Substitutions in an antibody Fv modeled against an AsnC family regulator

The target is an AsnC family transcriptional regulator from Lentisphaerota, possibly a single domain of it.

Target sequence: MTTAIVLINVQRPKLKSVCEKVAEIQGISEVYTVAGEYDLVAMLKINDVTQMSKILTDRMSVIDGITHTRTLLALDVTAKKWTA

Starting Fv, numbered sequentially along each chain: VH: QVQLVQSGAEVKKPGASVKVSCKASGYTLDSGAIHWVRQAPGQGLEWMGTIFISDGDTNYAQKFQGRVSMTRDTSTSTVYMELSSLRYEDTAVYYCARLESAKIHYADGSIDDGDDYWGQGTLVTVSS VL: QSVLTQPASVSGSPGQSITISCTGTSSDIGGFDFVSWYQQHPGKAPKLMIYEVSKRPSGVSSRFSGSKSGNTASLTISGLQAEDEADYYCFSPDDKGDGVFGGGTKLTVL

Modelled complex:
């Protein structure tokens, strides 16, 4: 399992529609609206890293309203389990 | 309670069109995606397409391209699926559904959990 | 068009475990952890039993479990009960975002 953190900028009136479409992409587990340099953060979980380029180019980048993306490939994770 | 409530059964002749409605109850349908899935008698489930609610954009299965139209009316929290040029093999139960999707965390602190909900189904019978 | 292959039928006795397979390709099952399993009783809408390969929605019995190896996903039902008699479908989006259902498996509880 490989996780990519996808940072997304969108045209302002398209934010909601981009969220909806990103949320339907296979491998995307969560979408965050954020403040700062980017508008959205999407968590992409994928078994085969060679499929990552296909998802990003064929499914993500074609969404109307996306102006820029930057992908951060997670090398490791340190996490706390929450039960509530 | 959150439900998708579909219009009643229809009987149509070959060559006609049918328009099935799907109304959200217990919440306001103003975002997300609704899928349409059909099931011919004694057969399996067949995905037909998706409508995205905020902008009305659609993605149709290749098999139905040119015959299917999906629309929404956010003021009534209703989506519609229209299938034209009906054939005998279009006899089926038609479901609208919200399928599992990513959790969305909105800036106002609200969350869309991406939960799965299905309508009760609408039988469309094509007969002469 | 992608196709997910399931056996047409499986059967088991009360209390046994059974497994239903769903075979796709690297473009769907193999490439992503996004396989779902639906249970459908006659005259009813499908009910989600498993999502993201192995996760159970709230209210689904722990007797239902999911797994995957390569291009094949599996649904396992332990402690088989009469109420488990139904049709079962796997579902996965493909690499174009189109939804793909398996052909369905009729489970008979003898």
């Amino acid at each position: 399992m490989t996780t990519a953190i996808v940072l997304i900028n969108v045209q302002r009136p398209k934010l909601k529609s981009v969220c909806e479409k990103v949320a339907e992409i296979q491998g995307i587990s969560e979408v965050y609206t954020v403040a700062g340099e980017y508008d959205l953060v999407a968590m992409l979980k994928i078994n085969d890293v060679t499929q990552m380029s296909k998802i990003l180019t064929d499914r993500m980048s074609v969404i109307d309203g996306i102006t820029h993306t930057r992908t951060l490939l997670a090398l490791d994770v340190t996490a706390k389990k929450w039960t509530a | 309670q959150v439900q998708l409530v579909q219009s009643g059964a229809e009987v149509k002749k070959p060559g006609a069109s049918v328009k099935v409605s799907c109304k959200a109850s217990g919440y306001t349908l103003d975002s997300g995606a609704i899928h349409w899935v059909r099931q011919a008698p004694g057969q399996g489930l067949e995905w037909m397409g998706t409508i995205f609610i905020s902008d009305g954009d659609t993605n149709y299965a290749q098999k139905f391209q040119g015959r299917v139209s999906m629309t929404r009316d956010t003021s009534t929290s209703t989506v519609y699926m229209e299938l034209s040029s009906l054939r005998y093999e279009d006899t089926a139960v038609y479901y609208c559904a919200r399928l599992e999707s990513a959790k969305i965390h909105y800036a106002d602190g609200s969350i869309d959990d991406g939960d799965d909900y299905w309508g009760q189904g609408t039988l469309v019978t094509v007969s002469s | 068009q992608s196709v997910l292959t399931q056996p047409a039928s499986v059967s088991g006795s009360p209390g046994q475990s059974i497994t239903i397979s769903c075979t796709g390709t690297s473009s769907d099952i193999g490439g992503f952890d996004f396989v779902s399993w639906y249970q459908q009783h006659p005259g009813k809408a499908p009910k989600l039993m498993i999502y993201e390969v192995s996760k159970r929605p709230s209210g689904v019995s722990s007797r239902f479990s999911g797994s995957k190896s390569g291009n094949t996903a599996s649904l396992t039902i332990s402690g088989l009960q009469a109420e488990d008699e139904a049709d079962y479908y796997c579902f996965s989006p493909d690499d174009k975002g189109d939804g793909v259902f398996g052909g369905g498996t009729k489970l008979t509880v003898l």

Every structure and binding outcome here is a prediction from computation, not a measurement.

The first candidate pairs heavy-chain S101->R with Y106->T, both in CDR-H3. For this variant, predicted binding strength shrinks relative to its parent, the starting design. S101 only grazes target A23 and E24, and arginine packs against E24 without forming a salt bridge. Threonine gives up the tyrosine's faint touch on target T33, and the backbones of heavy-chain H105 and A107 each lose a hydrogen bond to T33. The loop's hold on that strand may have loosened, but either substitution could be responsible.

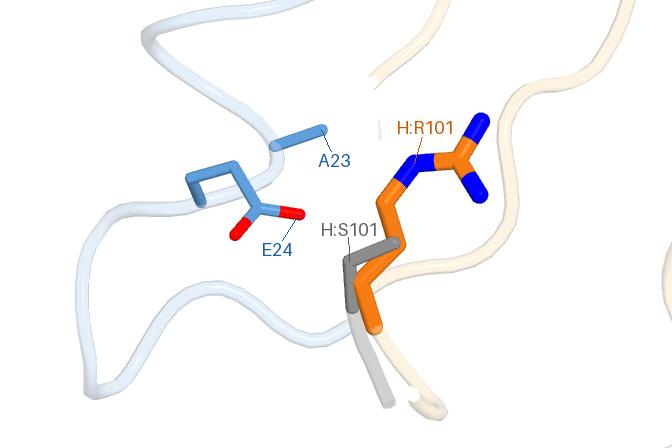
Heavy-chain S101->R beside target A23 and E24, with the old side chain gray, the new one orange and target residues blue. Here and below, any dashes link polar atoms that lie close in one sampled model; some don't hold up in repeat predictions, and the text doesn't count them.

The thing to know about heavy-chain G32->Y, in CDR-H1, is that it weakens the modeled interaction. Glycine and tyrosine make the same backbone hydrogen bond to target E20, so the ring adds no contact. The contacts do not explain the decline.

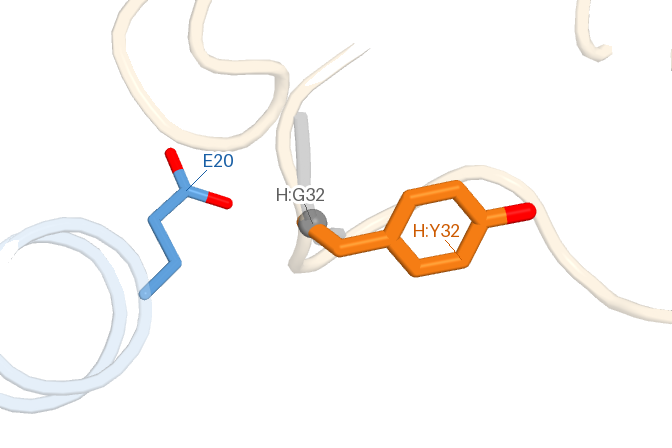
Heavy-chain G32->Y beside target E20.

Light-chain P93->W together with K96->E, in CDR-L3, makes the binder superior to the parent in predicted binding. Tryptophan packs against target Q26 as proline does, and position 96 only brushes target R59 before and after. Elsewhere, heavy-chain S101 gains a hydrogen bond to target E24, the light-chain S26 backbone gains one to target Q51, and heavy-chain A107 trades its hydrogen bond to target T33 for packing. A broader surface against Q26 could help, as could a negative charge near R59, but their shares cannot be separated. Both substitutions enter the new parent.

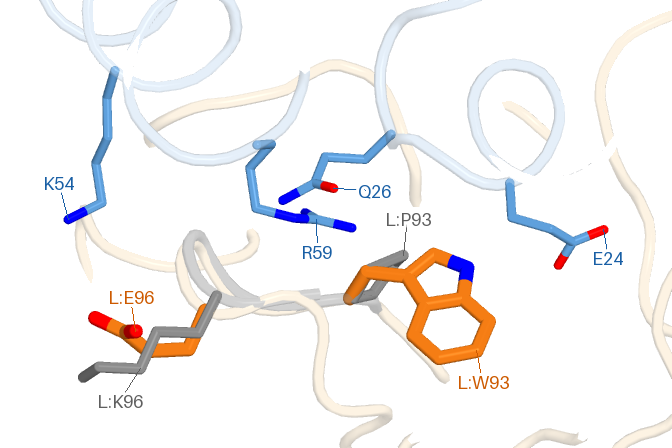
Light-chain P93->W and K96->E with target E24, Q26, K54 and R59.

Next come heavy-chain I53->H and S54->D, in CDR-H2. Predicted binding moves sharply downward, and the model cannot place the binder with confidence. In the parent, I53 lies just within reach of target E20, while S54 packs against target K16 and S17 and bonds to E20 through its backbone. An aspartate so near that glutamate may be repelled, although the histidine could also contribute.

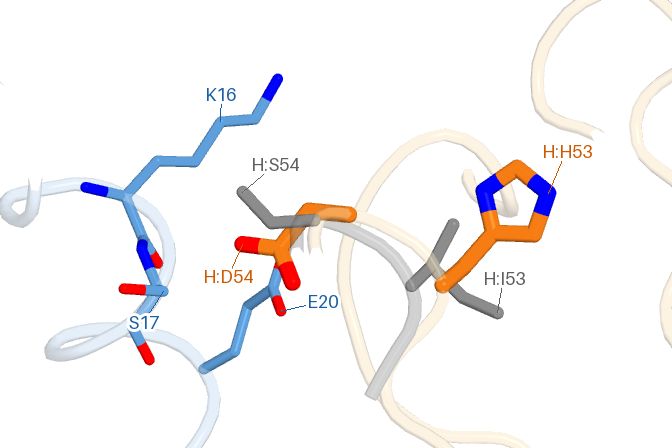
Heavy-chain I53->H and S54->D, laid onto the parent's pose, with target K16, S17 and E20.

Modeling suggests that, upon heavy-chain A107->Q, the binder retains about the same affinity. Alanine at this CDR-H3 position packs against target T33. Glutamine keeps that packing, bonds to T33 through its backbone and reaches target V34, hydrogen bonding to the backbone there. Heavy-chain H105 also gains a hydrogen bond to target E30. Extra polar contacts may merely repay the cost of shedding water and fixing a flexible side chain. The parent keeps A107.

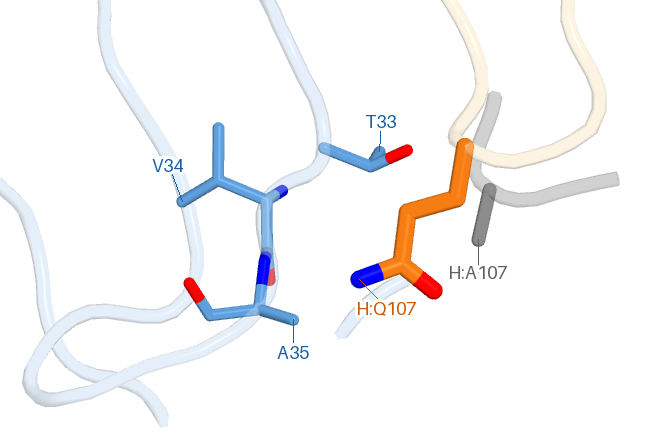
Heavy-chain A107->Q with target T33, V34 and A35.

Following heavy-chain S101->D and light-chain F32->E, predicted affinity falls far below the parent's, and no reliable complex emerges. In the parent, S101 hydrogen bonds to target E24, and F32, in CDR-L1, lies against target Q26, Q51 and I55. The pair would put one acid beside another and replace a nonpolar ring with a charge. Either could plausibly disrupt binding.

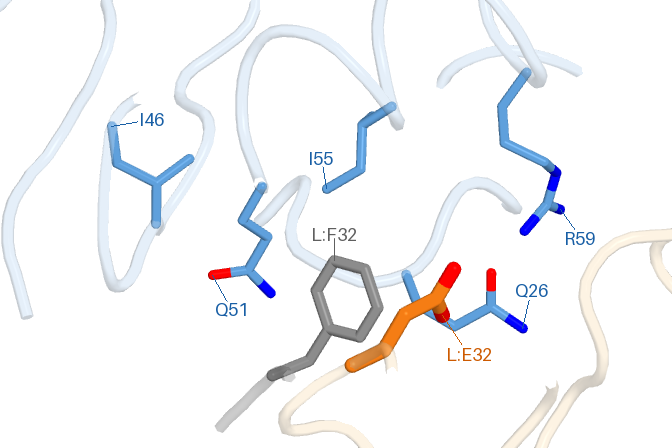
Light-chain F32->E with target Q26, I46, Q51, I55 and R59.

For the variant with light-chain F32->A and D95->Q, computed binding strength drops. Alanine still touches target Q26 but cannot reach Q51 or I55 as the ring does. In CDR-L3, glutamine exchanges the aspartate's salt bridge with target K54 for a hydrogen bond to Q51, and the neighboring light-chain D94 loses its backbone bond to Q26. Lost packing and lost charge pairing are both reasonable explanations.

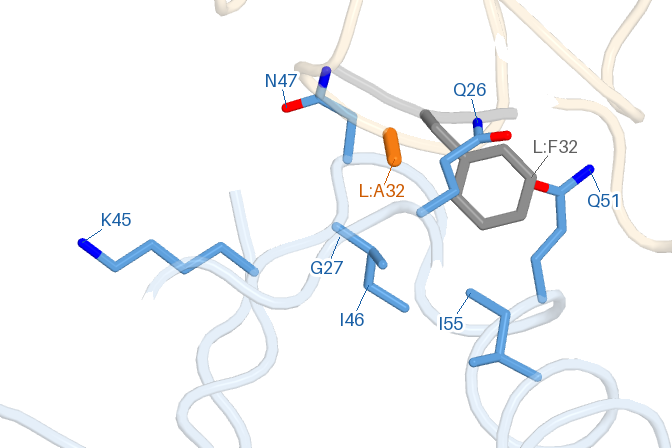
Light-chain F32->A with target Q26, I46, Q51, I55 and nearby residues.

The notable thing about heavy-chain S101->N is that it greatly weakens the predicted interaction. Asparagine keeps the serine's hydrogen bond to target E24 and adds packing there, while heavy-chain A102 loses its packing against target E30. These modest changes hardly account for so large a fall. Since the arginine and aspartate candidates also fare worse, albeit with companion substitutions, position 101 may need a small side chain for the loop to sit properly.

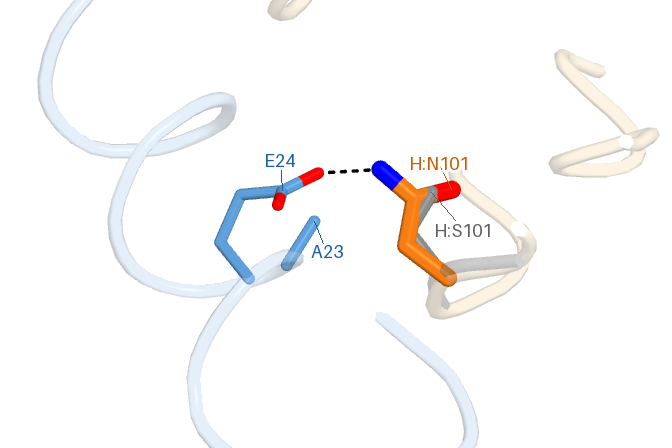
Heavy-chain S101->N beside target A23 and E24.

In terms of predicted binding, heavy-chain A102->E leaves the binder far inferior to the parent, with no dependable placement on the target. This CDR-H3 alanine makes a backbone-to-backbone hydrogen bond with target A23 and nestles among A23, I28, S29 and E30, where a helix meets a strand. Glutamate is probably too long for the niche, and would bring negative charge close to target E30.

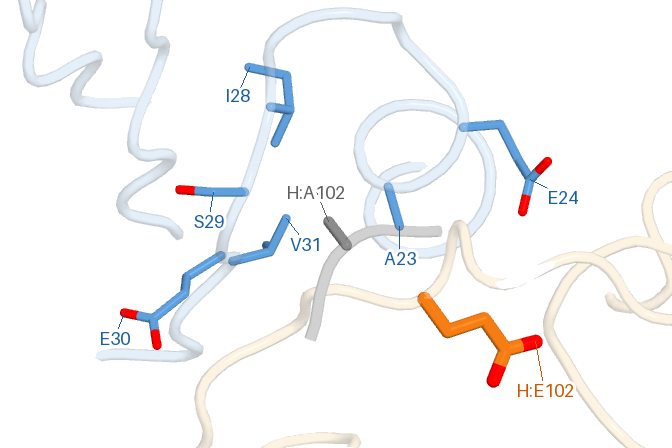
Heavy-chain A102->E, laid onto the parent's pose, with target A23, E24 and I28 through V31.

With heavy-chain D55->E, in CDR-H2, expected binding moves neither up nor down appreciably. Aspartate packs against target S17 and forms a salt bridge with K21, but sits near the like charge of target E20. Glutamate keeps the S17 contact and pairs with target K14 instead, now approaching the acidic target D64. Heavy-chain D57 also comes close to E20 and stops packing against K21. This looks like an even exchange of attractions and repulsions, and D55 stays.

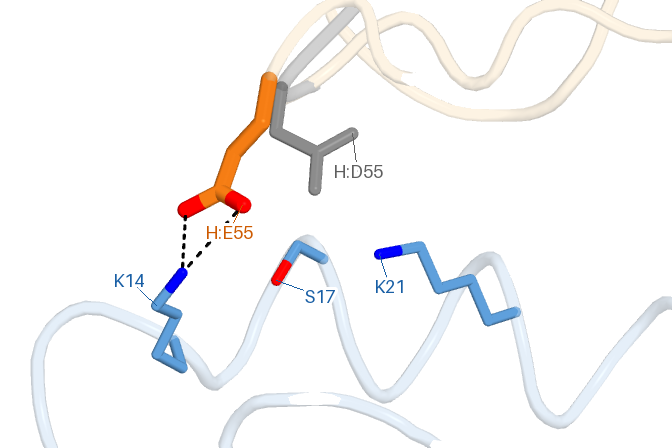
Heavy-chain D55->E with target K14, S17 and K21.

The model suggests that, with heavy-chain H35->K and light-chain D33->W, the binder loses affinity. In CDR-H1, lysine turns the histidine's hydrogen bond with target E24 into a salt bridge. In CDR-L1, tryptophan packs against target Q26, abandoning the aspartate's contact with target M1 and hydrogen bond to N47. Heavy-chain S31 and A102 lose packing against target K16 and E30 respectively, and light-chain S26 loses its bond to target Q51. The scattered losses suggest a shifted fit that the salt bridge does not repay, though neither substitution is tested alone.

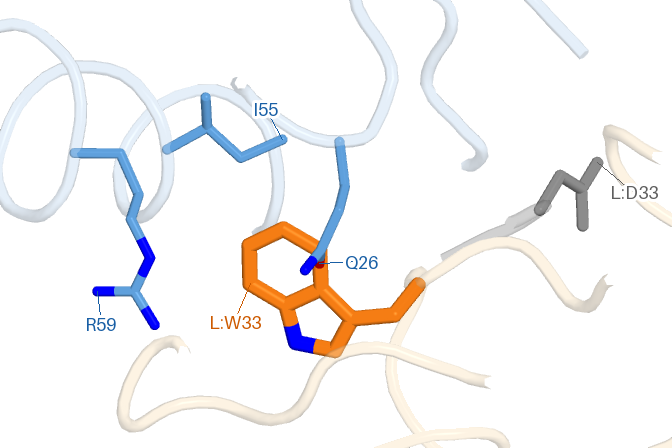
Light-chain D33->W, with the parent laid onto the new pose, and target Q26, I55 and R59.

Following heavy-chain G32->K, predicted affinity increases over the parent's. Lysine only skims target E20, and the backbone hydrogen bond to E20 passes from position 32 to heavy-chain A33. Heavy-chain H105 gains a hydrogen bond to target E30, and heavy-chain D55 is no longer close to E20, although S101 loses its bond to target E24 and A107 its packing on T33. Tyrosine does not help here, so bulk alone is an unlikely cause. Positive charge may suit this acidic part of the helix even without a salt bridge. K32 joins the parent.

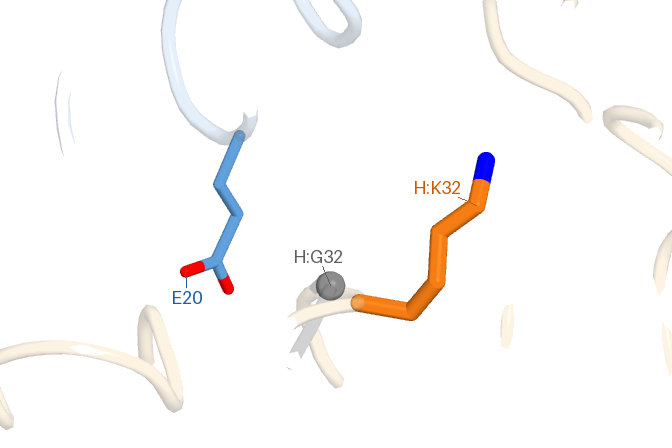
Heavy-chain G32->K beside target E20.

For the variant combining heavy-chain F52->K and light-chain G97->E, predicted binding strength collapses, and the binder's position becomes uncertain. In the parent, the F52 ring of CDR-H2 lies across target E20, K21 and E24, while G97, in CDR-L3, scarcely meets target R59. Both new charges look complementary on paper, but charged target residues also have nonpolar stems that a ring can cover. Losing that cover is a plausible cause, as is losing glycine's backbone freedom.

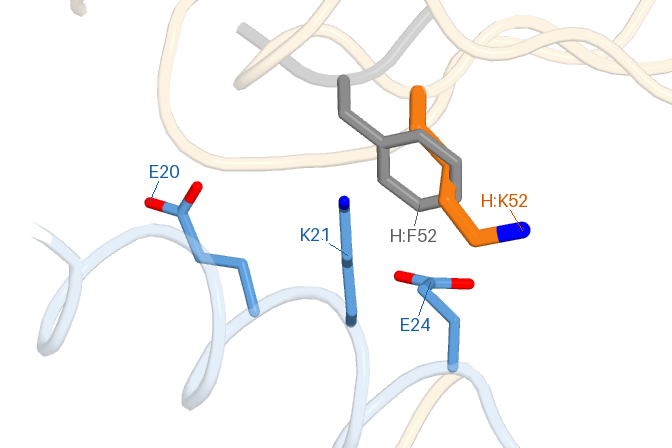
Heavy-chain F52->K with target E20, K21 and E24.

What matters about heavy-chain L99->S is that it severely weakens the computed interaction. This leucine, at the base of CDR-H3, has no lasting target contact, and serine only grazes target E24. Heavy-chain A102 loses its packing against target E30, while light-chain F34 gains some against target G27. Direct contacts explain little, so leucine may work within the antibody, supporting the shape of the loop.

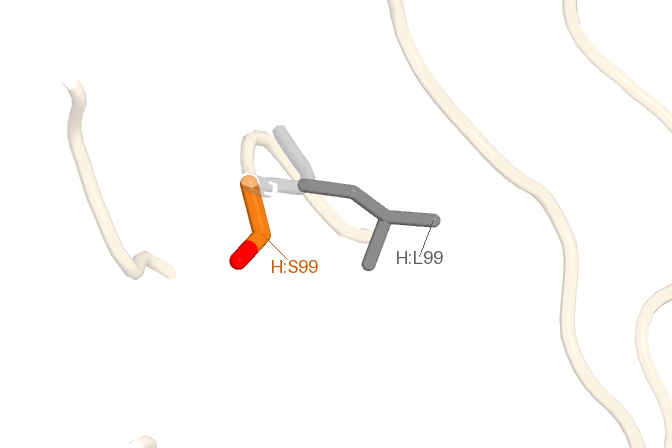
Heavy-chain L99->S, with no target residue close enough to be drawn.

In terms of modeled binding, light-chain D33->E with F34->Y puts the binder ahead of the parent. In this parent, D33 touches only target M1. The longer glutamate also packs against target K45, I46, N47 and Q51, and hydrogen bonds to Q51. Tyrosine rests on target Q26 as phenylalanine does. Light-chain F32 shifts from Q51 to target K54, and the backbones of light-chain S26 and W93 gain hydrogen bonds to K54 and Q26 respectively. The glutamate's reach is the most visible change, but the gain belongs to the pair, and both are carried forward.

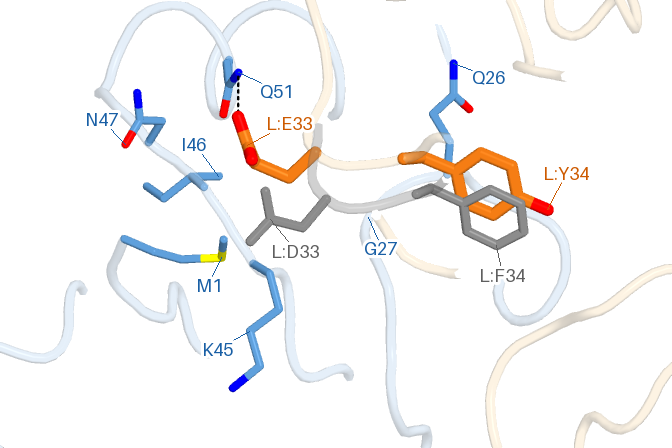
Light-chain D33->E and F34->Y with target M1, Q26, K45, I46, N47 and Q51.

Another candidate combines heavy-chain S31->Q and F52->L. Predicted binding heads steeply downward, and the model finds no trustworthy arrangement. In the parent, S31 of CDR-H1 packs against target K16, and F52 spans target E20, K21 and E24. Leucine is nonpolar but lacks the ring's flat face. Both candidates that replace F52 fare very poorly, which suggests the ring matters, though each carries a second substitution.

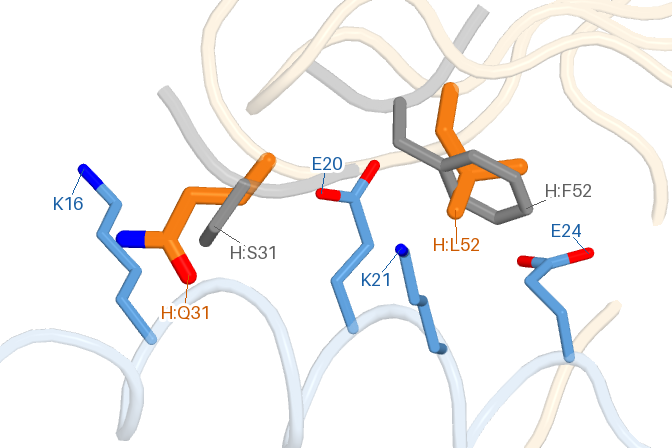
Heavy-chain S31->Q and F52->L with target K16, E20, K21 and E24.

The best design overall carries heavy-chain G32->K and light-chain D33->E, F34->Y, P93->W and K96->E. It is predicted to bind far better than the starting Fv, with a confidently modeled interface.

Final sequence: VH: QVQLVQSGAEVKKPGASVKVSCKASGYTLDSKAIHWVRQAPGQGLEWMGTIFISDGDTNYAQKFQGRVSMTRDTSTSTVYMELSSLRYEDTAVYYCARLESAKIHYADGSIDDGDDYWGQGTLVTVSS VL: QSVLTQPASVSGSPGQSITISCTGTSSDIGGFEYVSWYQQHPGKAPKLMIYEVSKRPSGVSSRFSGSKSGNTASLTISGLQAEDEADYYCFSWDDEGDGVFGGGTKLTVL

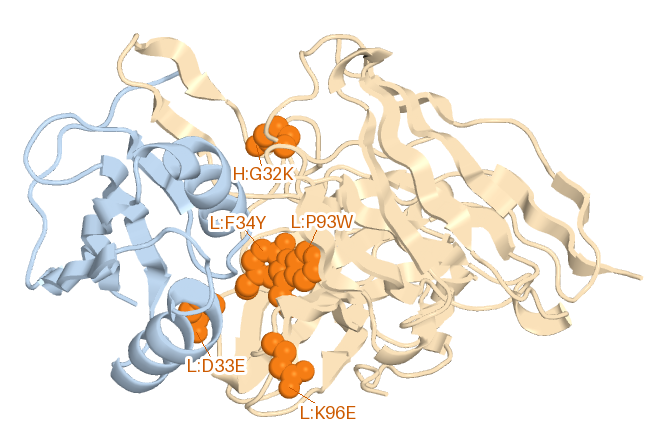
The final complex, with the target pale blue, the binder pale orange and side chains that differ from the start as orange spheres.

Along the target helix from K16 to E24, the predictions favor an aromatic ring at heavy-chain 52, small serines at 31 and 54, histidine at 35 facing E24, and acids at 55 and 57 pairing with K21. Lysine is preferred to glycine or tyrosine at heavy-chain 32. Against the target strand from S29 to T33, CDR-H3 binds largely through the backbone of A102, K103 and H105, with I104 packing on target C19 and A23. That arrangement appears to need small residues at heavy-chain 101 and 102 and the leucine at 99.

On the light-chain side, the predictions favor aromatic residues at 32, 34 and 93 around target Q26, and a glutamate at 33 reaching toward Q51, although all this evidence comes from paired substitutions. They argue against new acids crowding target E20, E24 or E30, against enlarging the small CDR-H3 residues at 101 and 102, and against giving up the rings at heavy-chain 52 or light-chain 32.